# A minibinder for 3-dehydroquinate dehydratase, round by round

The target was 3-dehydroquinate dehydratase from Alphaproteobacteria.

Target sequence: MKIGVVSAPERGETDRLLSKTAQALETAGVRTSGIVKVLEHVSEFENGCDMKVRVLPAGPVIKITQSLGQGSGACRLDPGAIAESVAQVENGALHEAQIFILNKFGPEEVAGRGFRNVIGEALELGIPVLVGVGPASRAEFDTFAGGFAETLPAEADAIRDWCLNTVQENAER

Starting binder sequence: SAEEIRELARLLAKHPGFRRTAELALRAETREGFAEAYAQFVVDVEATRNDGSISEAVRALIAAFGRLTRELIQ

Co-folded model of the target and the binder:
Amino acid sequence: MKIGVVSAPERGETDRLLSKTAQALETAGVRTSGIVKVLEHVSEFENGCDMKVRVLPAGPVIKITQSLGQGSGACRLDPGAIAESVAQVENGALHEAQIFILNKFGPEEVAGRGFRNVIGEALELGIPVLVGVGPASRAEFDTFAGGFAETLPAEADAIRDWCLNTVQENAER
Amino acid sequence: SAEEIRELARLLAKHPGFRRTAELALRAETREGFAEAYAQFVVDVEATRNDGSISEAVRALIAAFGRLTRELIQ
């Protein structure tokens, strides 16, 4: 069982690192599952209320935020879009994945929803997990992980190398 | 495989409720040895079924150990 955790201090850096890692692993021929944030997107909204994720390995791309009104600064996660993202991952080839990547264990997972059950399924299948965790969710993530999480350096090469080594070790067993 | 089971057993050994299962699995050299570890595993699963302090990652580990060991002894 392998769980790698990334918690970069700069806003948006964890998302960047995990999306970059997913691309590097796919280029190396690794079979992936999970979701990462779409990075090349420039928000058309001042509050950034057009965040998107890509379902690994081949899409789709899903907008996961919703605006609460015209001209409003209020923005929140779209529970329906998150549920659709989960369904896409569950209906994919999770059992064939060599690594599961989740850009954020966040408020939905803290509440017992979102990708929480899918992470459990990946671990039960012996699939390594790479996950991003912010400060607000870290305590609940540590409770979920039961001491098996390894905090990785917030550096792209270190994360990629950990993933490649973990995938290789798992394949050789 | 037996090596995968031993790796999981080393992780299980950290949890008092599965320490005996882990010891039996780590010492097993034969199919019969793993069958003994599995028999103890069934006992330990029942004894801990209502233990709310067991994390979700540990429950995934328990499930993985049970599946692999059952497959090996069949």

Every structure and effect described here rests on computed predictions, not on measurement.

## Round 1: K14R and A63R

Arginine replaced both K14 in helix 1 and A63 in helix 4 of the starting binder, which had no reliable placement on the target from which to read contacts. Predicted binding after these replacements was far better than that of the start.

Binder R14 lay against target F148, and binder R63 formed a salt bridge with target E124. Covering an aromatic ring and pairing opposite charges could both have helped, but neither replacement was tested alone. This variant became the reference, the design to build on and compare against.

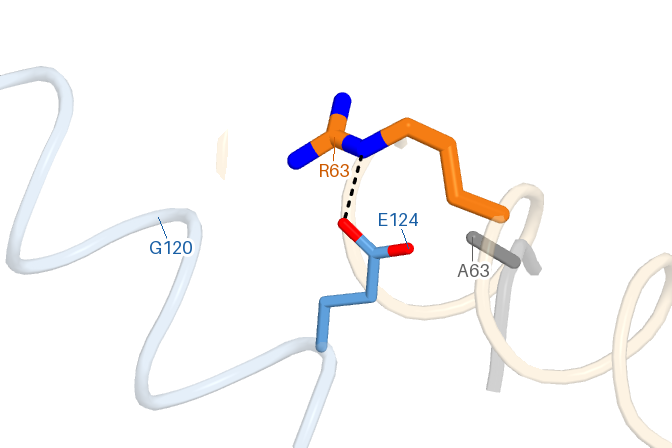
A63R is shown with target G120 and E124, with the old side chain in gray, the new one in orange and target residues in blue. The close-ups each come from a single predicted structure, whose polar contacts are dashed; the text goes by what most predictions agree on, which may be fewer bonds.

## Round 2: E56R

Binder E56, in helix 4, rested on target F144 and shared a backbone-to-backbone hydrogen bond with it. When introduced into the reference, E56R was predicted to impair binding severely.

The binder no longer had a dependable placement. The charge reversal probably set up repulsion with nearby target R116. E56 was kept.

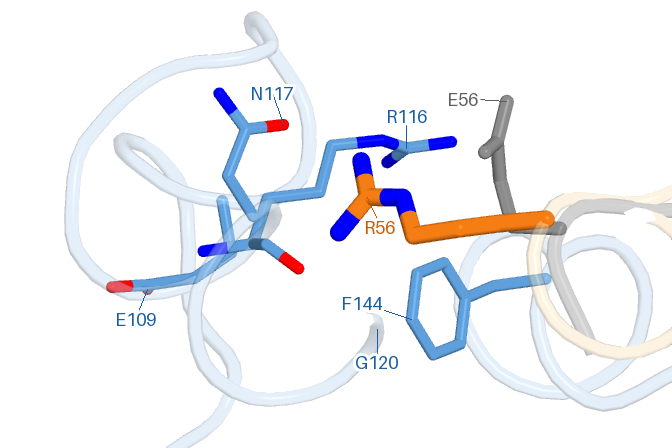
E56R is laid onto the earlier design's pose, with target E109, R116, N117, G120 and F144.

## Round 3: S55Y and A64N

Binder S55, in a loop, grazed target T143 through G146, while binder A64 in helix 4 sat against target E124. The takeaway for S55Y with A64N was that modelled binding deteriorated sharply.

No convincing complex emerged. Tyrosine may have been too bulky for the loop, though this round could not separate the two replacements. Both were dropped.

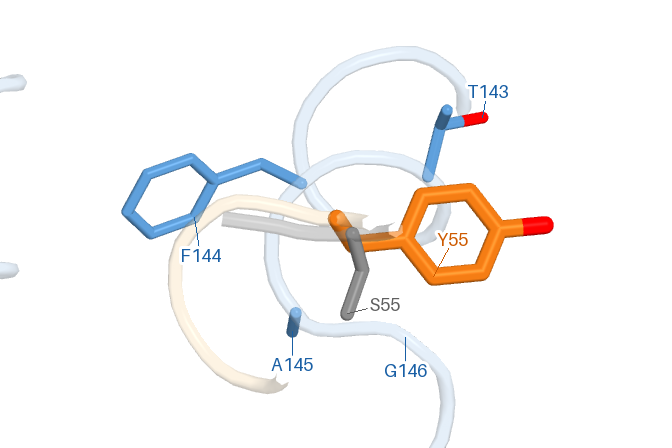
S55Y is shown with target T143, F144, A145 and G146.

## Round 4: V58F

Binder V58, in helix 4, only just reached target F148. V58F likely favored complex formation, ranking above the reference in the predictions.

F58 now pressed against F148, suggesting that an aromatic ring suited this aromatic partner. Elsewhere, binder E56 gained a salt bridge to target R116, and binder R67 a hydrogen bond to the backbone of target E124. Binder A57 and L61 lost contact with target M1, and L61 also left F148. V58F joined the reference.

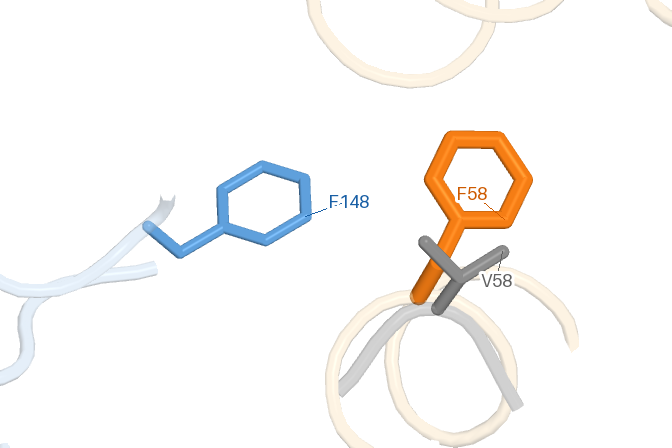
V58F is shown with target F148.

## Round 5: S55F and R63L

Binder S55 skimmed target T143 through G146, and binder R63 held its salt bridge with target E124. Binding was computed for S55F with R63L, a pairing that hurt it badly.

The binder could not be placed with confidence. Leucine could not supply the charge pair, and phenylalanine may have crowded the loop, so either might have been responsible. Neither was retained.

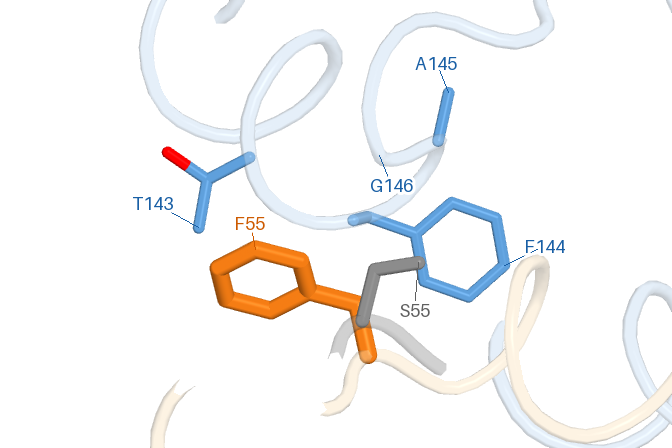
S55F is shown with target T143 through G146.

## Round 6: A60L

Binder A60, in helix 4, was tucked against target L123 and E124. Predicted binding after A60L was far worse than that of the reference.

L60 touched target G120 and L123 but no longer E124, while binder A57 picked up target F148. A likely reading was that the helix lay too close to the target here to take a larger side chain without shifting. Alanine stayed.

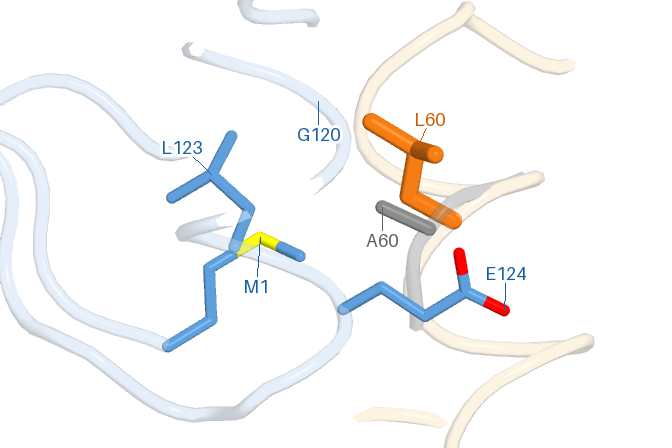
A60L is shown with target M1, G120, L123 and E124.

## Round 7: S55D

Binder S55 made only glancing contact with target T143 through G146. When introduced alone, S55D greatly impaired modelled binding.

D55 settled against target G146. Binder A57 gained target F148 and binder L61 gained target M1, but binder R14 came away from F148. Even this modestly larger, charged residue may have disturbed how the binder sat. The reference was unchanged.

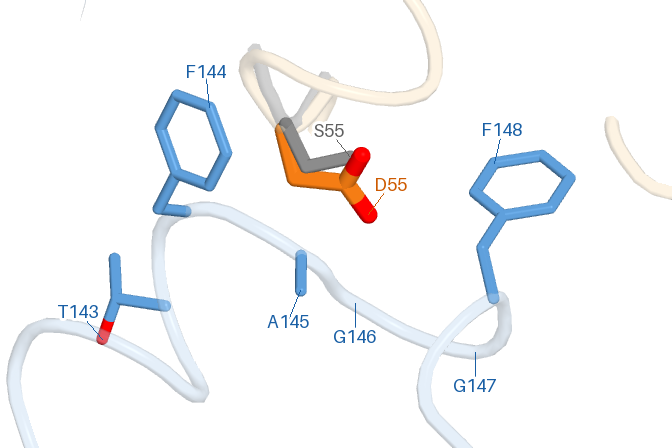
S55D is shown with target T143 through F148.

## Round 8: E56D and A60L

Binder E56 touched target F144 and formed a salt bridge with target R116, while binder A60 met target L123 and E124. For E56D with A60L, the takeaway was a steep fall in predicted binding.

No reliable arrangement remained. The shorter aspartate might have reached R116 less easily, but A60L had already been very costly alone, so the effect of E56D stayed unknown. Both were discarded.

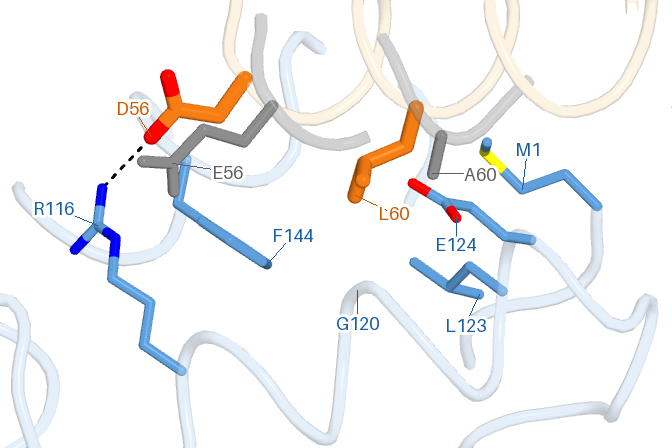
A60L and E56D are shown with target M1, R116, G120, L123, E124 and F144.

## Round 9: F58I

Binder F58 lay against target F148. According to the predictions, F58I likely disfavored complex formation, and by a wide margin.

I58 still touched F148, and binder A57 and L61 gained nonpolar contacts. However, binder E7 lost target R173, and binder R67 lost its hydrogen bond to target E124. With both valine and isoleucine ranking below phenylalanine, the position seemed to need the ring's shape or reach as well as hydrophobicity. F58 remained.

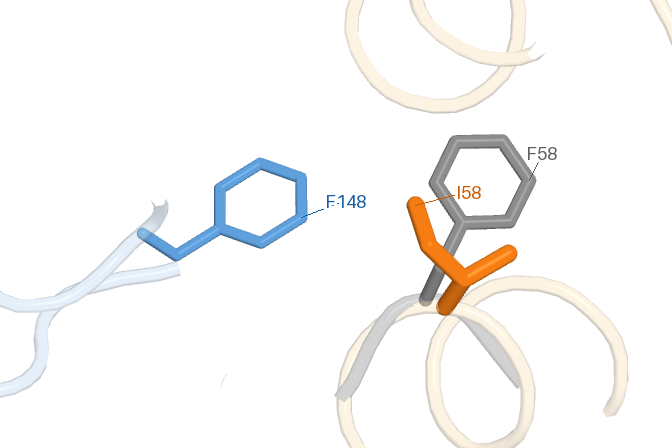
F58I is shown with target F148.

## Round 10: S55Q

Binder S55 lightly brushed target T143 through G146. Binding was modelled for S55Q, which hurt it greatly.

Q55 contacted target T143 and G146, and binder A57 gained target F148. These added contacts did not explain the decline, although a longer side chain may have strained the loop. Serine was kept.

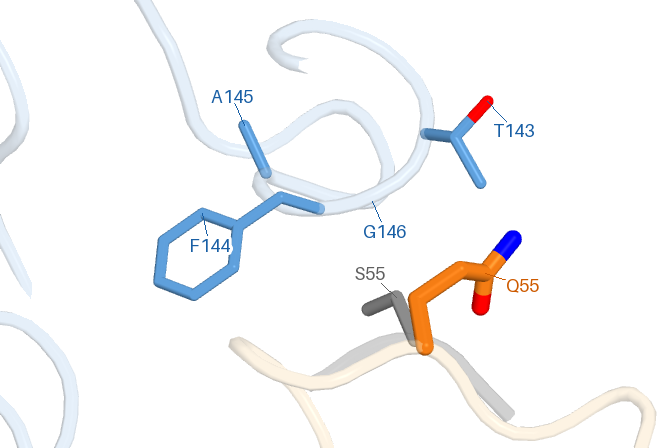
S55Q is shown with target T143 through G146.

## Round 11: S55Y

Tyrosine again replaced binder S55 at the edge of target T143 through G146, this time as the only change. Computed binding after S55Y was far worse than that of the reference.

Y55 leaned on target T143, and binder L61 gained target F148. As with glutamine, excess bulk was a plausible cause that the contacts alone did not reveal. S55Y was dropped, and its cost here suggested that it could have accounted for round 3 without A64N.

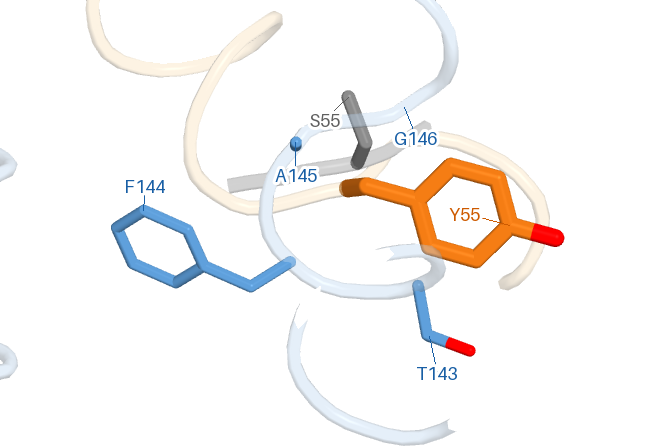
S55Y is shown beside target T143 through G146.

## Round 12: S55L

Binder S55 still had only a faint touch on target T143 through G146. Placed in the reference, S55L was predicted to impair binding heavily.

The binder had no trustworthy placement. Acidic, polar, aromatic and aliphatic replacements had now all fared poorly, pointing to serine's small size or its role in shaping the loop. The reference stood.

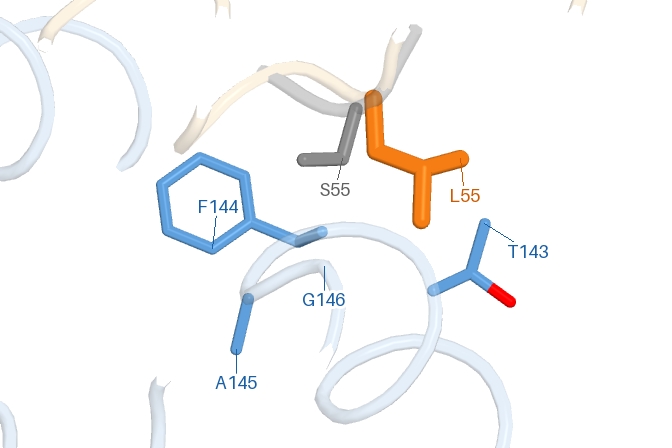
S55L is shown with target T143 through G146.

## Round 13: A64R

Binder A64, in helix 4, contacted only target E124. The takeaway for A64R was that predicted binding improved.

R64 stretched along target E124, L125 and G126 and hydrogen-bonded to the backbone of the first two. Backbone carbonyls at the end of a helix often lack partners, so arginine's long, positive, hydrogen-donating side chain probably suited this spot. Binder R67 gave up its own bond to E124, and binder L61 regained target F148. A64R was carried forward.

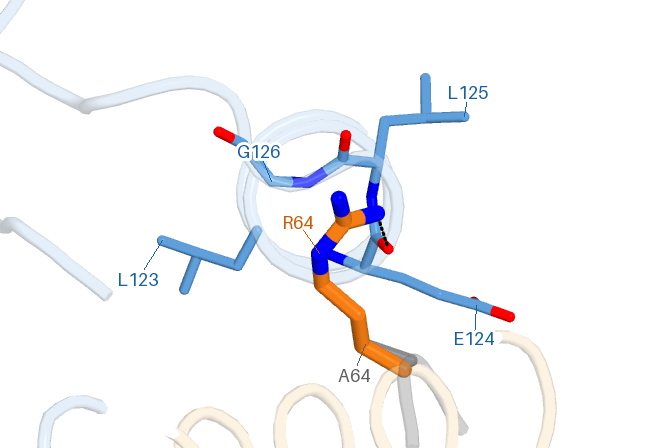
A64R is shown with target L123, E124, L125 and G126.

## Round 14: L11P and S55R

Binder L11, in helix 1, rested on target F148, while binder S55 grazed target T143 through G146 and F148. Together, L11P and S55R likely disfavored complex formation, with a large predicted loss.

P11 still touched F148, and R55 met target T143 but brought its positive charge close to target R116. Repulsion, bulk in the loop and proline's tendency to break helices were all possible causes. Neither replacement was kept.

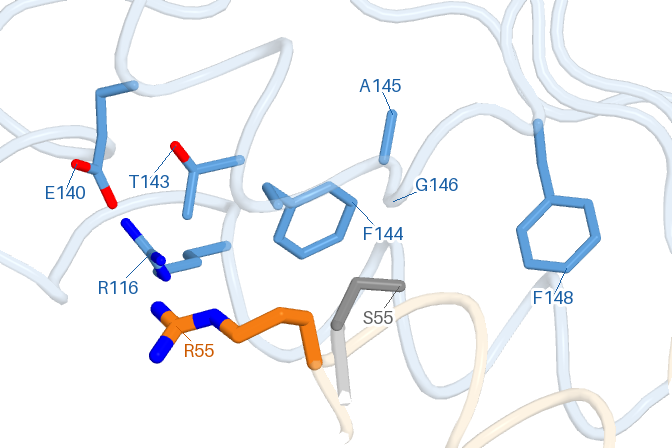
S55R is shown with target R116, E140, T143 through G146 and F148.

## Round 15: R14K and A57V

Binder R14 lay on target F148. Binder A57, in helix 4, touched target A145 and shared a backbone hydrogen bond with target F144. Binding was computed for R14K with A57V, which together hurt it.

K14 had no lasting target contact. V57 kept the hydrogen bond and touched target I3, L123, F144, A145 and F148. Binder E56 gained a backbone bond to F144, while binder A60 traded target L123 for G120. Losing the arginine contact or nudging helix 4 may have outweighed the gains, but the two could not be told apart. Both replacements were set aside.

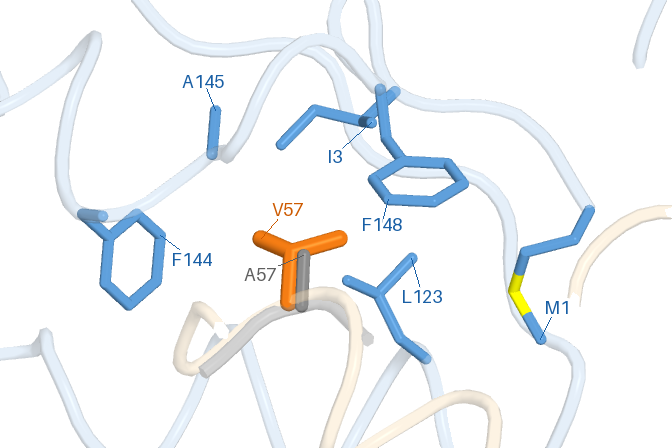
A57V is shown with target M1, I3, L123, F144, A145 and F148.

## Round 16: I62L

Binder I62, in helix 4, made no consistent contact with the target. Predicted binding after I62L was about on par with that of the reference.

L62 made none either, so this conservative exchange probably lay outside the interface. The reference kept I62.

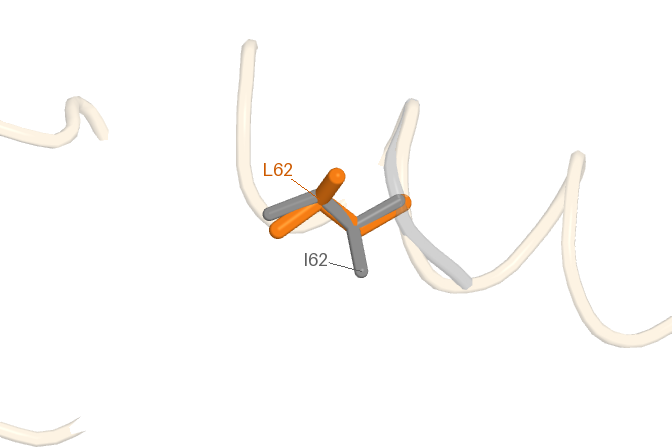
I62L is shown with no target residue close enough to be drawn.

## The final design

The best design carried K14R, V58F, A63R and A64R. It had a confidently modelled interface and was predicted to bind far better than the start.

Final binder sequence: SAEEIRELARLLARHPGFRRTAELALRAETREGFAEAYAQFVVDVEATRNDGSISEAFRALIRRFGRLTRELIQ

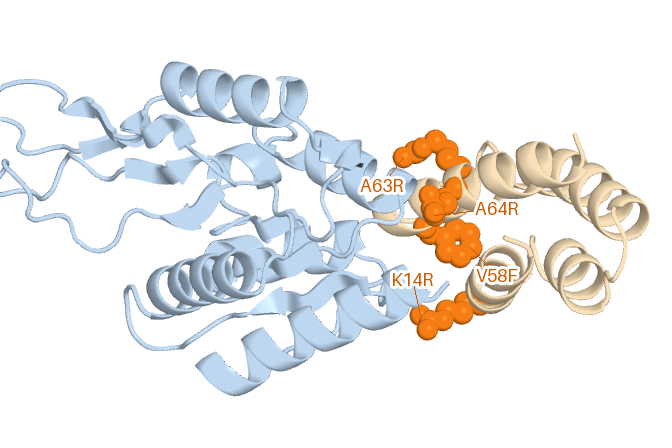
The whole final complex is shown with the target in pale blue, the binder in pale orange and the side chains that differ from the start as orange spheres.

## What this target wants from a binder

The predictions favored an interface carried by binder helix 4, with support from helix 1. Binder L11, R14, F58 and L61 gathered around target F148, and an aromatic ring was preferred at position 58. Alanines at binder positions 57 and 60 lay close to the target, with A57 bonding to the backbone of target F144.

Around this center, the favored design placed long, charged side chains. Binder E7, E56 and R63 formed salt bridges with target R173, R116 and E124, respectively, although E7 was never varied. Binder R64 supplied hydrogen bonds to the backbone of target E124 and L125.

On the binder, the predictions argued against residues larger than serine at 55, arginine at 56, valine or isoleucine at 58, and leucine at 60. L11P, R14K, E56D, A57V, R63L and A64N appeared only in lower-ranked pairs, so their individual effects remained open. Several variants gained contacts yet lost predicted binding, suggesting that a suitable size, shape and charge mattered more than touching additional residues.